The target was the flagellar assembly protein FliT from Bacillota: MNRLISLYNITEELYDLLQQETDSKEREALIAKVNNLMEERGEQMDLLSPPYSEAEKATAQEVIRLNQLIEQCMLSLFDALKLEMKQMKKQKQSNRKYANPYETIQARDGMFLDRKK

The starting binder was a nanobody (VHH): DVQLVESGGGLVQPGGSLRLSCAASGFTKSIAVMSWFRQAPGKEREFIGAIYVIFGLTYYADSEKGRFTISRDNSKNTLYLQMNSLRPEDTAVYYCAASQSLFGSVPEPGDYWGQGTLVTVSS

Predicted complex (target, then binder):
């Protein structure tokens, strides 16, 4: 009946995930969970099309509210990752095998396109 | 081919106004969000605001209050940035971006970007 409920639930789960305190040791696991949820969210968005009911419009506004909070969390995560990469590059100039953690964030919710060079 | 083409940049005096356009073409998949960013010389790219195309709702960076307005012409697939009360610190290259995800303020692999349009605010 309300086609946006699954999208809302996935968005809420993503927000809750990003509220967890993580150290650098757990960051790869966090990024993997984020990518999985974004893939699931992309699948739900592919099922949606206008017109939307009044209930669906209200749910969309809640999704957007949560999504804005998620974006703030993601910016903070990216800033933290940038600092860690500077520190790793300084310490690991003789070992360049480490993957760029930003490459594990999906370009679209649910897409596996990777812009590796 | 997917293209985003910005236009409308140029030289403008402080206090002036300018409207930027971003024409989108060649998309075969739905775009969820379109955004404006800018990059001043020697600085990192800065998010200005976005529109959730699938829902028709706009939002702006916290630092952007009331001088800039984002709108979209649904019939032309064109994004606009109306800039008022321009200041010298608004001098930058302005970029349009499009994403198939709901993230408009977070650059992601696979997002589409235009080439940018230069805005210079100087007396």
């Amino acid at each position: 009946m309300n086609r946006l409920i699954s999208l809302y639930n996935i968005t809420e789960e993503l927000y809750d995930l990003l509220q967890q305190e993580t150290d650098s040791k757990e960051r790869e696991a966090l990024i993997a969970k984020v990518n999985n949820l974004m893939e699931e969210r992309g699948e739900q968005m592919d099922l949606l099309s206008p017109p939307y009911s009044e209930a669906e419009k209200a749910t969309a506004q809640e999704v957007i509210r949560l999504n804005q909070l998620i974006e703030q969390c993601m910016l903070s995560l990216f800033d933290a990752l940038k600092l860690e990469m500077k520190q790793m590059k300084k310490q690991k100039q003789s070992n360049r095998k480490y993957a760029n953690p930003y490459e594990t964030i999906q370009a679209r919710d649910g897409m596996f396109l990777d812009r590796k060079k | 081919d997917v293209q985003l083409v910005e236009s409308g940049g140029g030289l403008v005096q402080p206090g002036g106004s300018l409207r930027l356009s971003c024409a989108a073409s060649g998309f075969t998949k739905s775009i969820a969000v379109m955004s404006w960013f800018r990059q001043a010389p020697g600085k990192e790219r800065e998010f200005i605001g976005a529109i959730y195309v699938i829902f028709g709702l706009t939002y702006y960076a916290d630092s952007e209050k009331g001088r800039f307005t984002i709108s979209r012409d649904n019939s032309k697939n064109t994004l606009y940035l109306q800039m008022n009360s321009l200041r010298p610190e608004d001098t930058a290259v302005y970029y349009c971006a499009a994403s198939q995800s709901l993230f408009g303020s977070v650059p992601e692999p696979g997002d589409y970007w235009g080439q940018g349009t230069l805005v210079t605010v100087s007396s």

The site was mostly helical, with a hydrophobic surface that included target residues L4, M38, M45, A60, I64, M74 and L75. The nanobody's CDR2 gathered around target I64, while CDR3 reached from M45 to L75, and both loops hydrogen-bonded to target N67 and E71. Numbering runs sequentially along each chain and follows no antibody scheme. All structures were predicted, and the verdicts on binding were computed from them rather than measured.

Each mutant was made from the baseline, the best design up to that point, and compared with it.

## S99→Y

S99, near the start of the binder's CDR3, had no lasting contact with FliT. Predicted affinity decreased with tyrosine there, and the swap was dropped. The mutant could not be placed reliably on the target, so contacts offered no explanation. The large ring may have crowded the base of the loop.

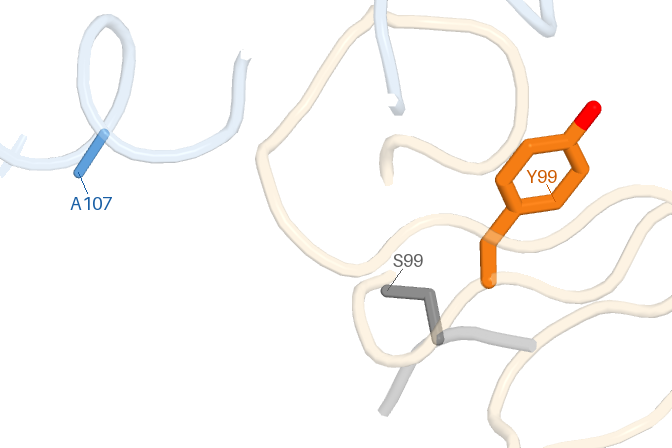
S99→Y near target A107, with the old side chain in gray, the new one in orange and the target in blue. Each close-up shows one of several predicted models, with close polar atoms joined by dashes; the text follows the consensus of the predictions, so the two can differ.

## Y52→R/L102→P

Binder Y52 in CDR2 lay against target I64 and hydrogen-bonded to N67. L102 in CDR3 touched target R41, M45 and N67, bonding to N67 through its backbone. By the model, this mutant was less likely to bind, and the baseline stood. No dependable complex emerged. Proline lacks a backbone NH and arginine replaces an aromatic ring with a flexible charge, so either swap could have disturbed the arrangement around target N67.

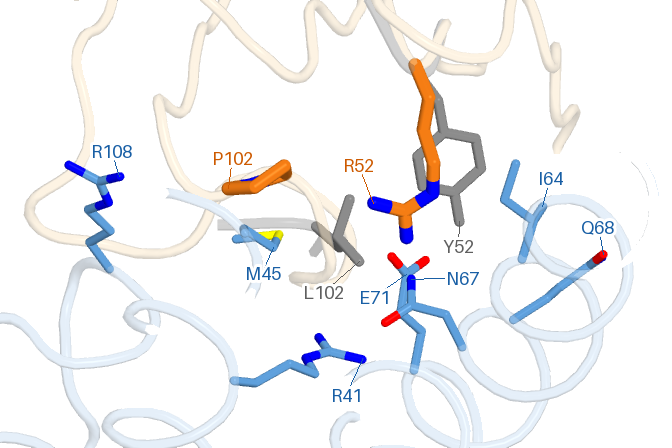
Y52→R/L102→P laid onto the earlier design's pose, with target R41, M45, I64 and N67.

## A32→K/S101→N

A32 in CDR1 made no regular contact, and S101 in CDR3 only grazed target M45. Predicted affinity was higher, and both swaps entered the baseline. The nanobody shifted, with K32 lying along target M45 and forming a salt bridge to D46, while N101 met target M38. Lysine plausibly suited this spot because its hydrocarbon stem could cover methionine while its charged tip reached the acid, but neither swap was tested alone.

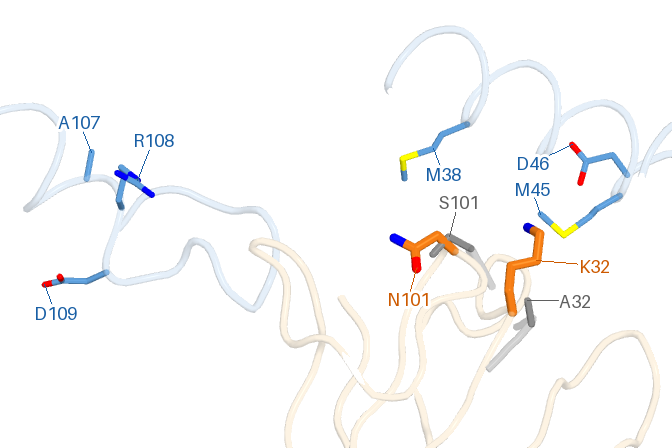
A32→K/S101→N with target M38, M45 and D46.

## F103→Y/S105→H

In CDR3, F103 sat among target M38, N67, I70, E71 and M74, and S105 bonded to target E71 through both side chain and backbone. Predicted affinity hardly moved, so neither swap was kept. In a shifted pose, Y103 touched only target M38 and E71. H105 rested on E71 and retained the backbone bond, while binder Y59 lost its own bond to that glutamate. The serine hydroxyl therefore seemed dispensable.

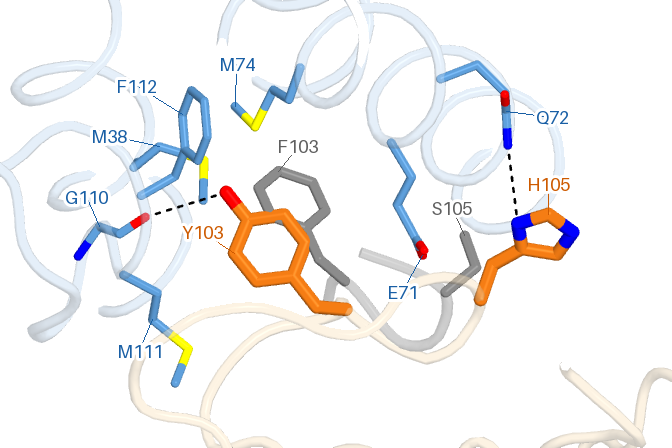
F103→Y/S105→H with target M38, E71, Q72 and M74.

## N101→M

Binder N101 had been resting against target M38. Methionine left the design about as likely to bind, by the model, and asparagine stayed. The pose moved and M101 reached target F112, but binder F55, Y59 and F103 lost their links to target Y52, E71 and M74, respectively. The new hydrophobic contact may simply have offset those losses.

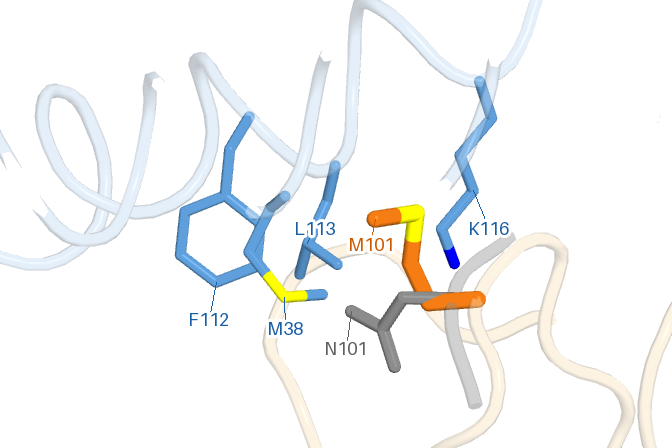
N101→M with target M38, F112 and L113.

## F103→Y

This swap added just a hydroxyl to the CDR3 ring that contacted target M38, N67, I70, E71 and M74. Predicted affinity was essentially unchanged, and the baseline kept phenylalanine. As in the double mutant, Y103 held only target M38 and E71, and binder Y59 lost its bond to E71. The matching results suggested that S105→H had been close to neutral too.

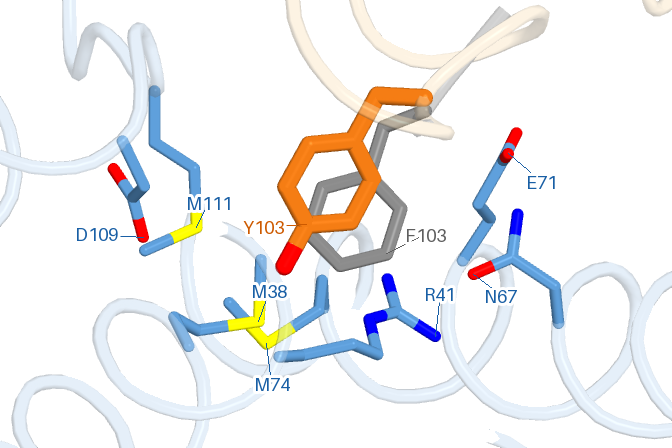
F103→Y with target M38, N67, E71 and M74.

## F103→H

The same phenylalanine, spanning target M38 and the helix from N67 to M74, was exchanged for a smaller, more polar ring. Predicted affinity held level, and the swap was not adopted. H103 touched only target E71. The nanobody resettled, with binder Y52 and S105 bonding to target Q68 and L57 reaching target A60, although F55, Y59 and V106 each gave up a contact. These trades may explain why position 103 tolerated different rings.

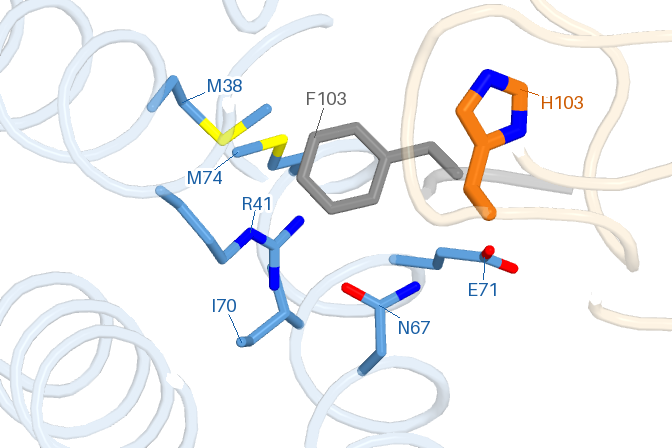
F103→H with target M38, N67, I70, E71 and M74.

## Y112→E

Binder Y112, at the end of CDR3, had no persistent contact with FliT. Glutamate was predicted to improve binding and joined the baseline. E112 made no stable contact either. Elsewhere, binder I54 gained target L48 and F55 lost target Y52. The contacts did not explain the gain, which might have come indirectly from charge or loop shape.

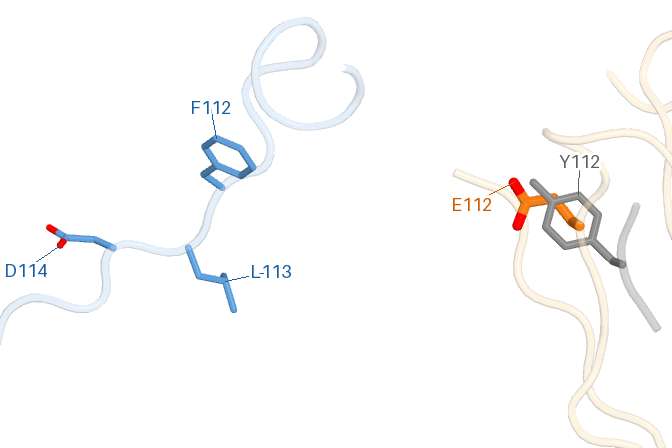
Binder Y112→E with target F112, L113 and D114.

## G110→M/E112→Y

Neither G110 nor E112 in CDR3 engaged the target consistently. With methionine at 110 and tyrosine back at 112, predicted affinity was far lower, and the mutant was discarded. Its position on FliT was too uncertain to read contacts from. Glycine allows backbone turns that other residues resist, so methionine may have distorted the loop, but this pair could not separate the two swaps.

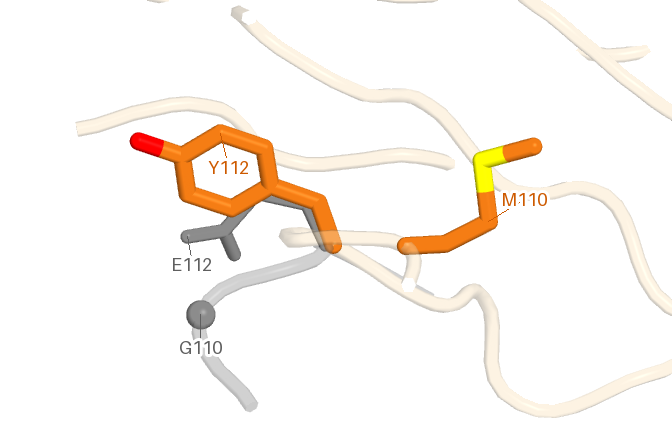
G110→M/E112→Y laid onto the earlier design's pose, with no target residue close enough to draw.

## L102→I

Binder L102 fitted against target R41, M45 and N67, with a backbone hydrogen bond to N67. Its isomer was predicted to impair binding, so leucine remained. I102 kept all of those interactions, but the pose shifted, with binder N101 leaving target M38 and F55 picking up target L48. Branching nearer the backbone probably altered how the loop was seated, even though the residue's partners stayed the same.

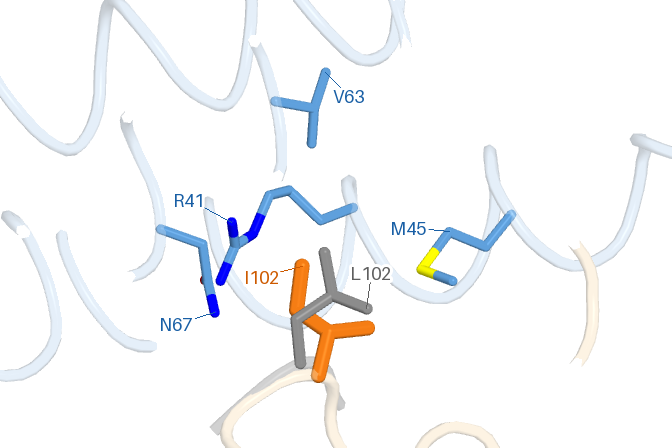
L102→I with target R41, M45, V63 and N67.

## P109→F

P109 in CDR3 had no settled partner on FliT. Predicted affinity increased with phenylalanine, which was carried forward. The new ring lay against target M38, M74, F78 and F112. Binder F55, F103 and E108 also gained target Y52, R41 and F78, respectively, while I54 lost target L48. The likely benefit was that a previously idle position now covered a hydrophobic patch.

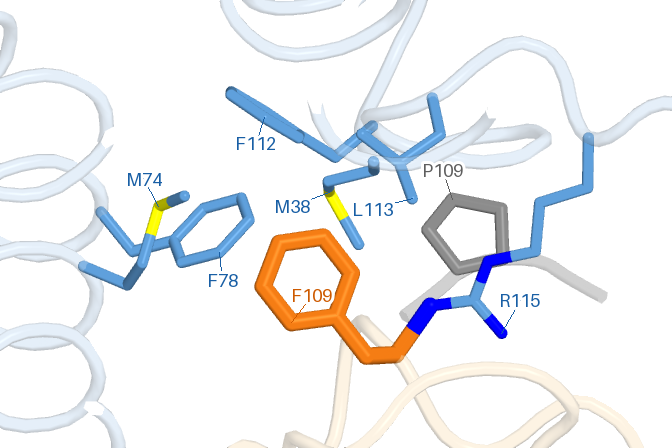
P109→F with target M38, M74, F78 and F112, the old binder laid onto the new pose.

## F55→Y/E108→M

F55 in CDR2 nestled among target L4, Y52, A60 and I64, and E108 in CDR3 leaned on target F78. The model rated this mutant much less likely to bind, and the baseline was retained. In the altered pose, Y55 kept only target A60 and I64, and M108 touched target M38. Binder I54 lost both target M45 and its backbone bond to target Y52, and F109 lost target M74. A hydroxyl may have been unwelcome in the largely nonpolar pocket, though E108→M could have shared the blame.

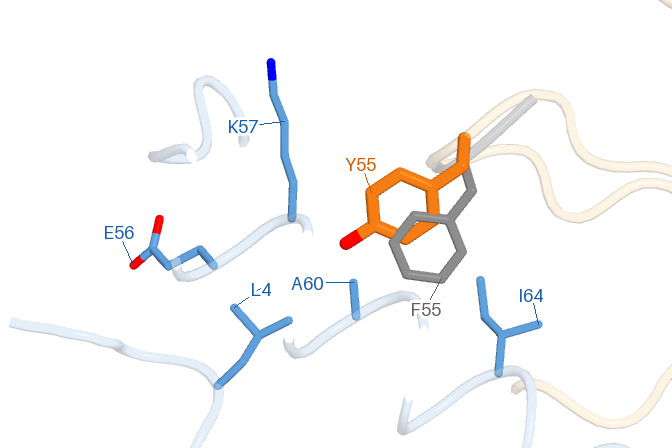
F55→Y with target L4, K57, A60 and I64, the old binder laid onto the new pose.

## E112→Y

Binder E112, still without a regular target contact, was returned to tyrosine on its own. This made no real difference to predicted affinity, and glutamate stayed. Y112 found no partner either. Glutamate's earlier advantage apparently depended on context, perhaps fading once F109 was present. The result also cast suspicion on G110→M for the earlier large drop, although that mutant came from a different baseline.

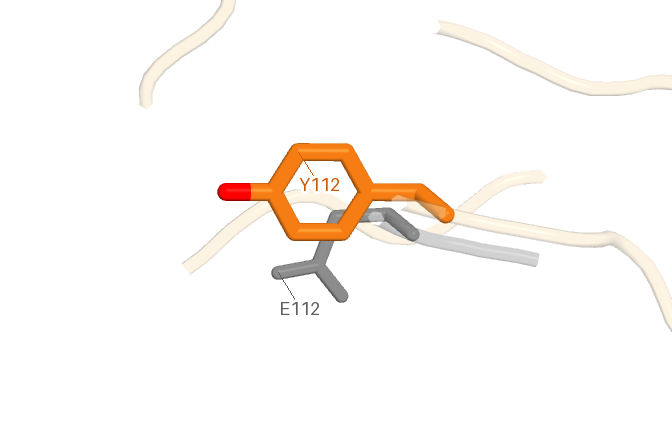
E112→Y, with no target residue close enough to draw.

## K32→I/L102→Y

Binder K32 covered target M45 and paired with D46, while L102 contacted target R41 and M45 and bonded to N67 through its backbone. Predicted affinity decreased, and both swaps were set aside. I32 had no salt bridge and merely brushed M45. Y102 kept leucine's interactions and added a hydrogen bond to the backbone of target G42. As the pose moved, CDR2 gained contacts, but binder F103 lost target R41, and V106 and E108 lost target F78. The missing charge pair, the extra bulk at 102 or both could have been responsible.

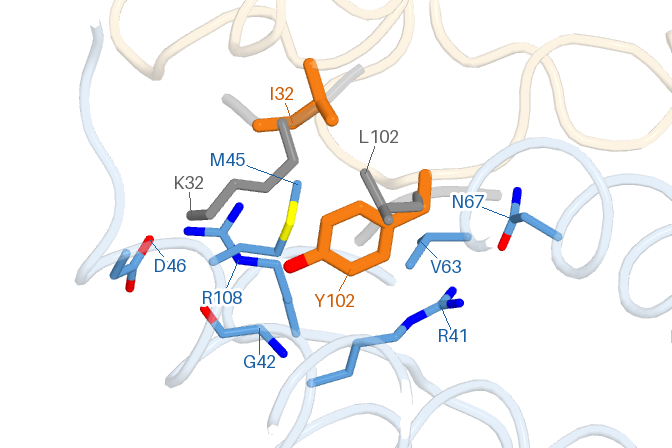
K32→I/L102→Y with target R41, G42, M45, D46 and N67.

## F55→V

Valine replaced the CDR2 ring that sat among target L4, Y52, A60 and I64. Predicted affinity decreased sharply, so phenylalanine was kept. V55 still touched target Y52 and A60 but no longer reached L4 or I64, and the nanobody shifted. Hydrophobicity alone seemed insufficient, and this pocket probably needed the reach of a large nonpolar side chain.

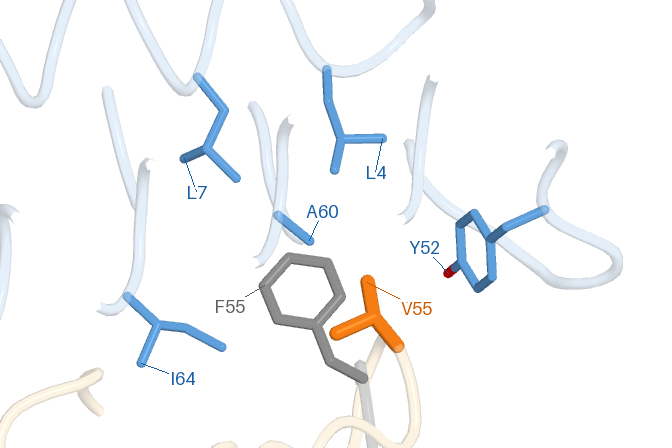
F55→V with target L4, L7, Y52, A60 and I64.

## V106→T

V106 in CDR3 lay against target E71, L75 and F78. By the model, the threonine mutant was more likely to bind, and it became the baseline. T106 kept target L75 and hydrogen-bonded to E71 through both side chain and backbone. The pose adjusted, with binder Y52 moving its bond from target N67 to Q68, F55 trading target Y52 for L7, and L57 reaching target A60. Threonine is shaped like valine but carries a hydroxyl, which likely suited a position between a leucine and a carboxylate.

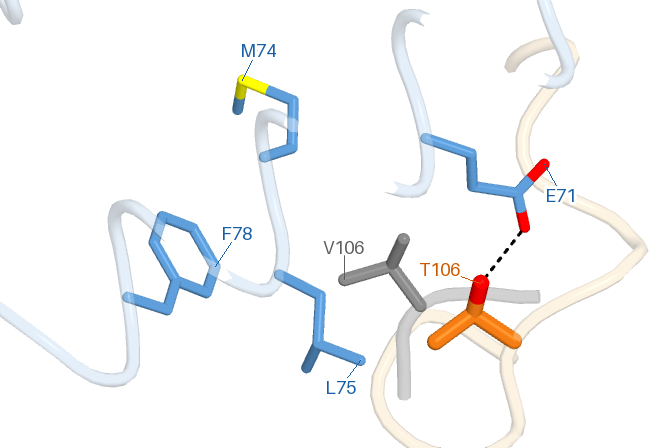
V106→T with target E71, M74, L75 and F78.

## The resulting design

The best design carried A32→K/S101→N/V106→T/P109→F/Y112→E, and its predicted affinity was far higher than that of the start, with a confidently modelled interface.

Its sequence was: DVQLVESGGGLVQPGGSLRLSCAASGFTKSIKVMSWFRQAPGKEREFIGAIYVIFGLTYYADSEKGRFTISRDNSKNTLYLQMNSLRPEDTAVYYCAASQNLFGSTPEFGDEWGQGTLVTVSS

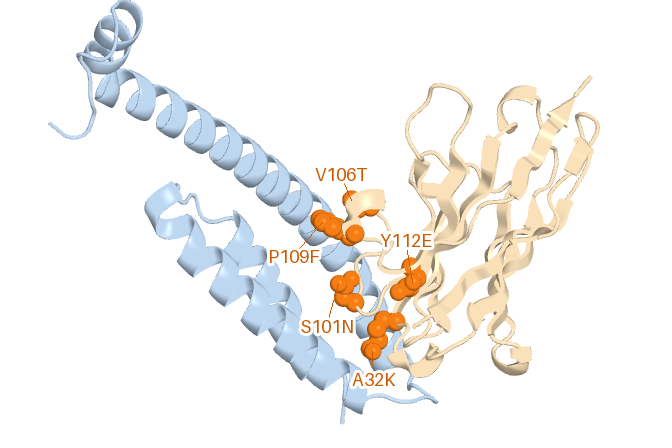
The whole final complex, with FliT in pale blue, the nanobody in pale orange and the side chains that differ from the start as orange spheres.

## What the predictions favored

The predictions favored hydrophobic side chains that fitted separate patches of FliT. Binder F55 filled the pocket of target L4, L7, A60 and I64, with binder Y52, L57 and Y59 also covering I64. Leucine was preferred at 102, against target R41 and M45, and phenylalanine at 109, which ended up on target E71, M74 and L75.

Polar partners were favored beside these patches. Target E71 took backbone hydrogen bonds from binder residues 104 to 106 and another from the T106 hydroxyl. Lysine at 32 paired with target D46, though its contribution was never isolated. Binder positions 101, 103 and 105 tolerated the alternatives tried, and glutamate at 112 helped in only one setting.

The predictions argued against valine at 55, isoleucine at 102 and tyrosine at 99. Less certainly, because they came in pairs, they also disfavored arginine at 52, tyrosine at 55, proline or tyrosine at 102, isoleucine at 32 and methionine at 108 or 110. Small CDR3 residues that did not touch FliT were not necessarily free to grow.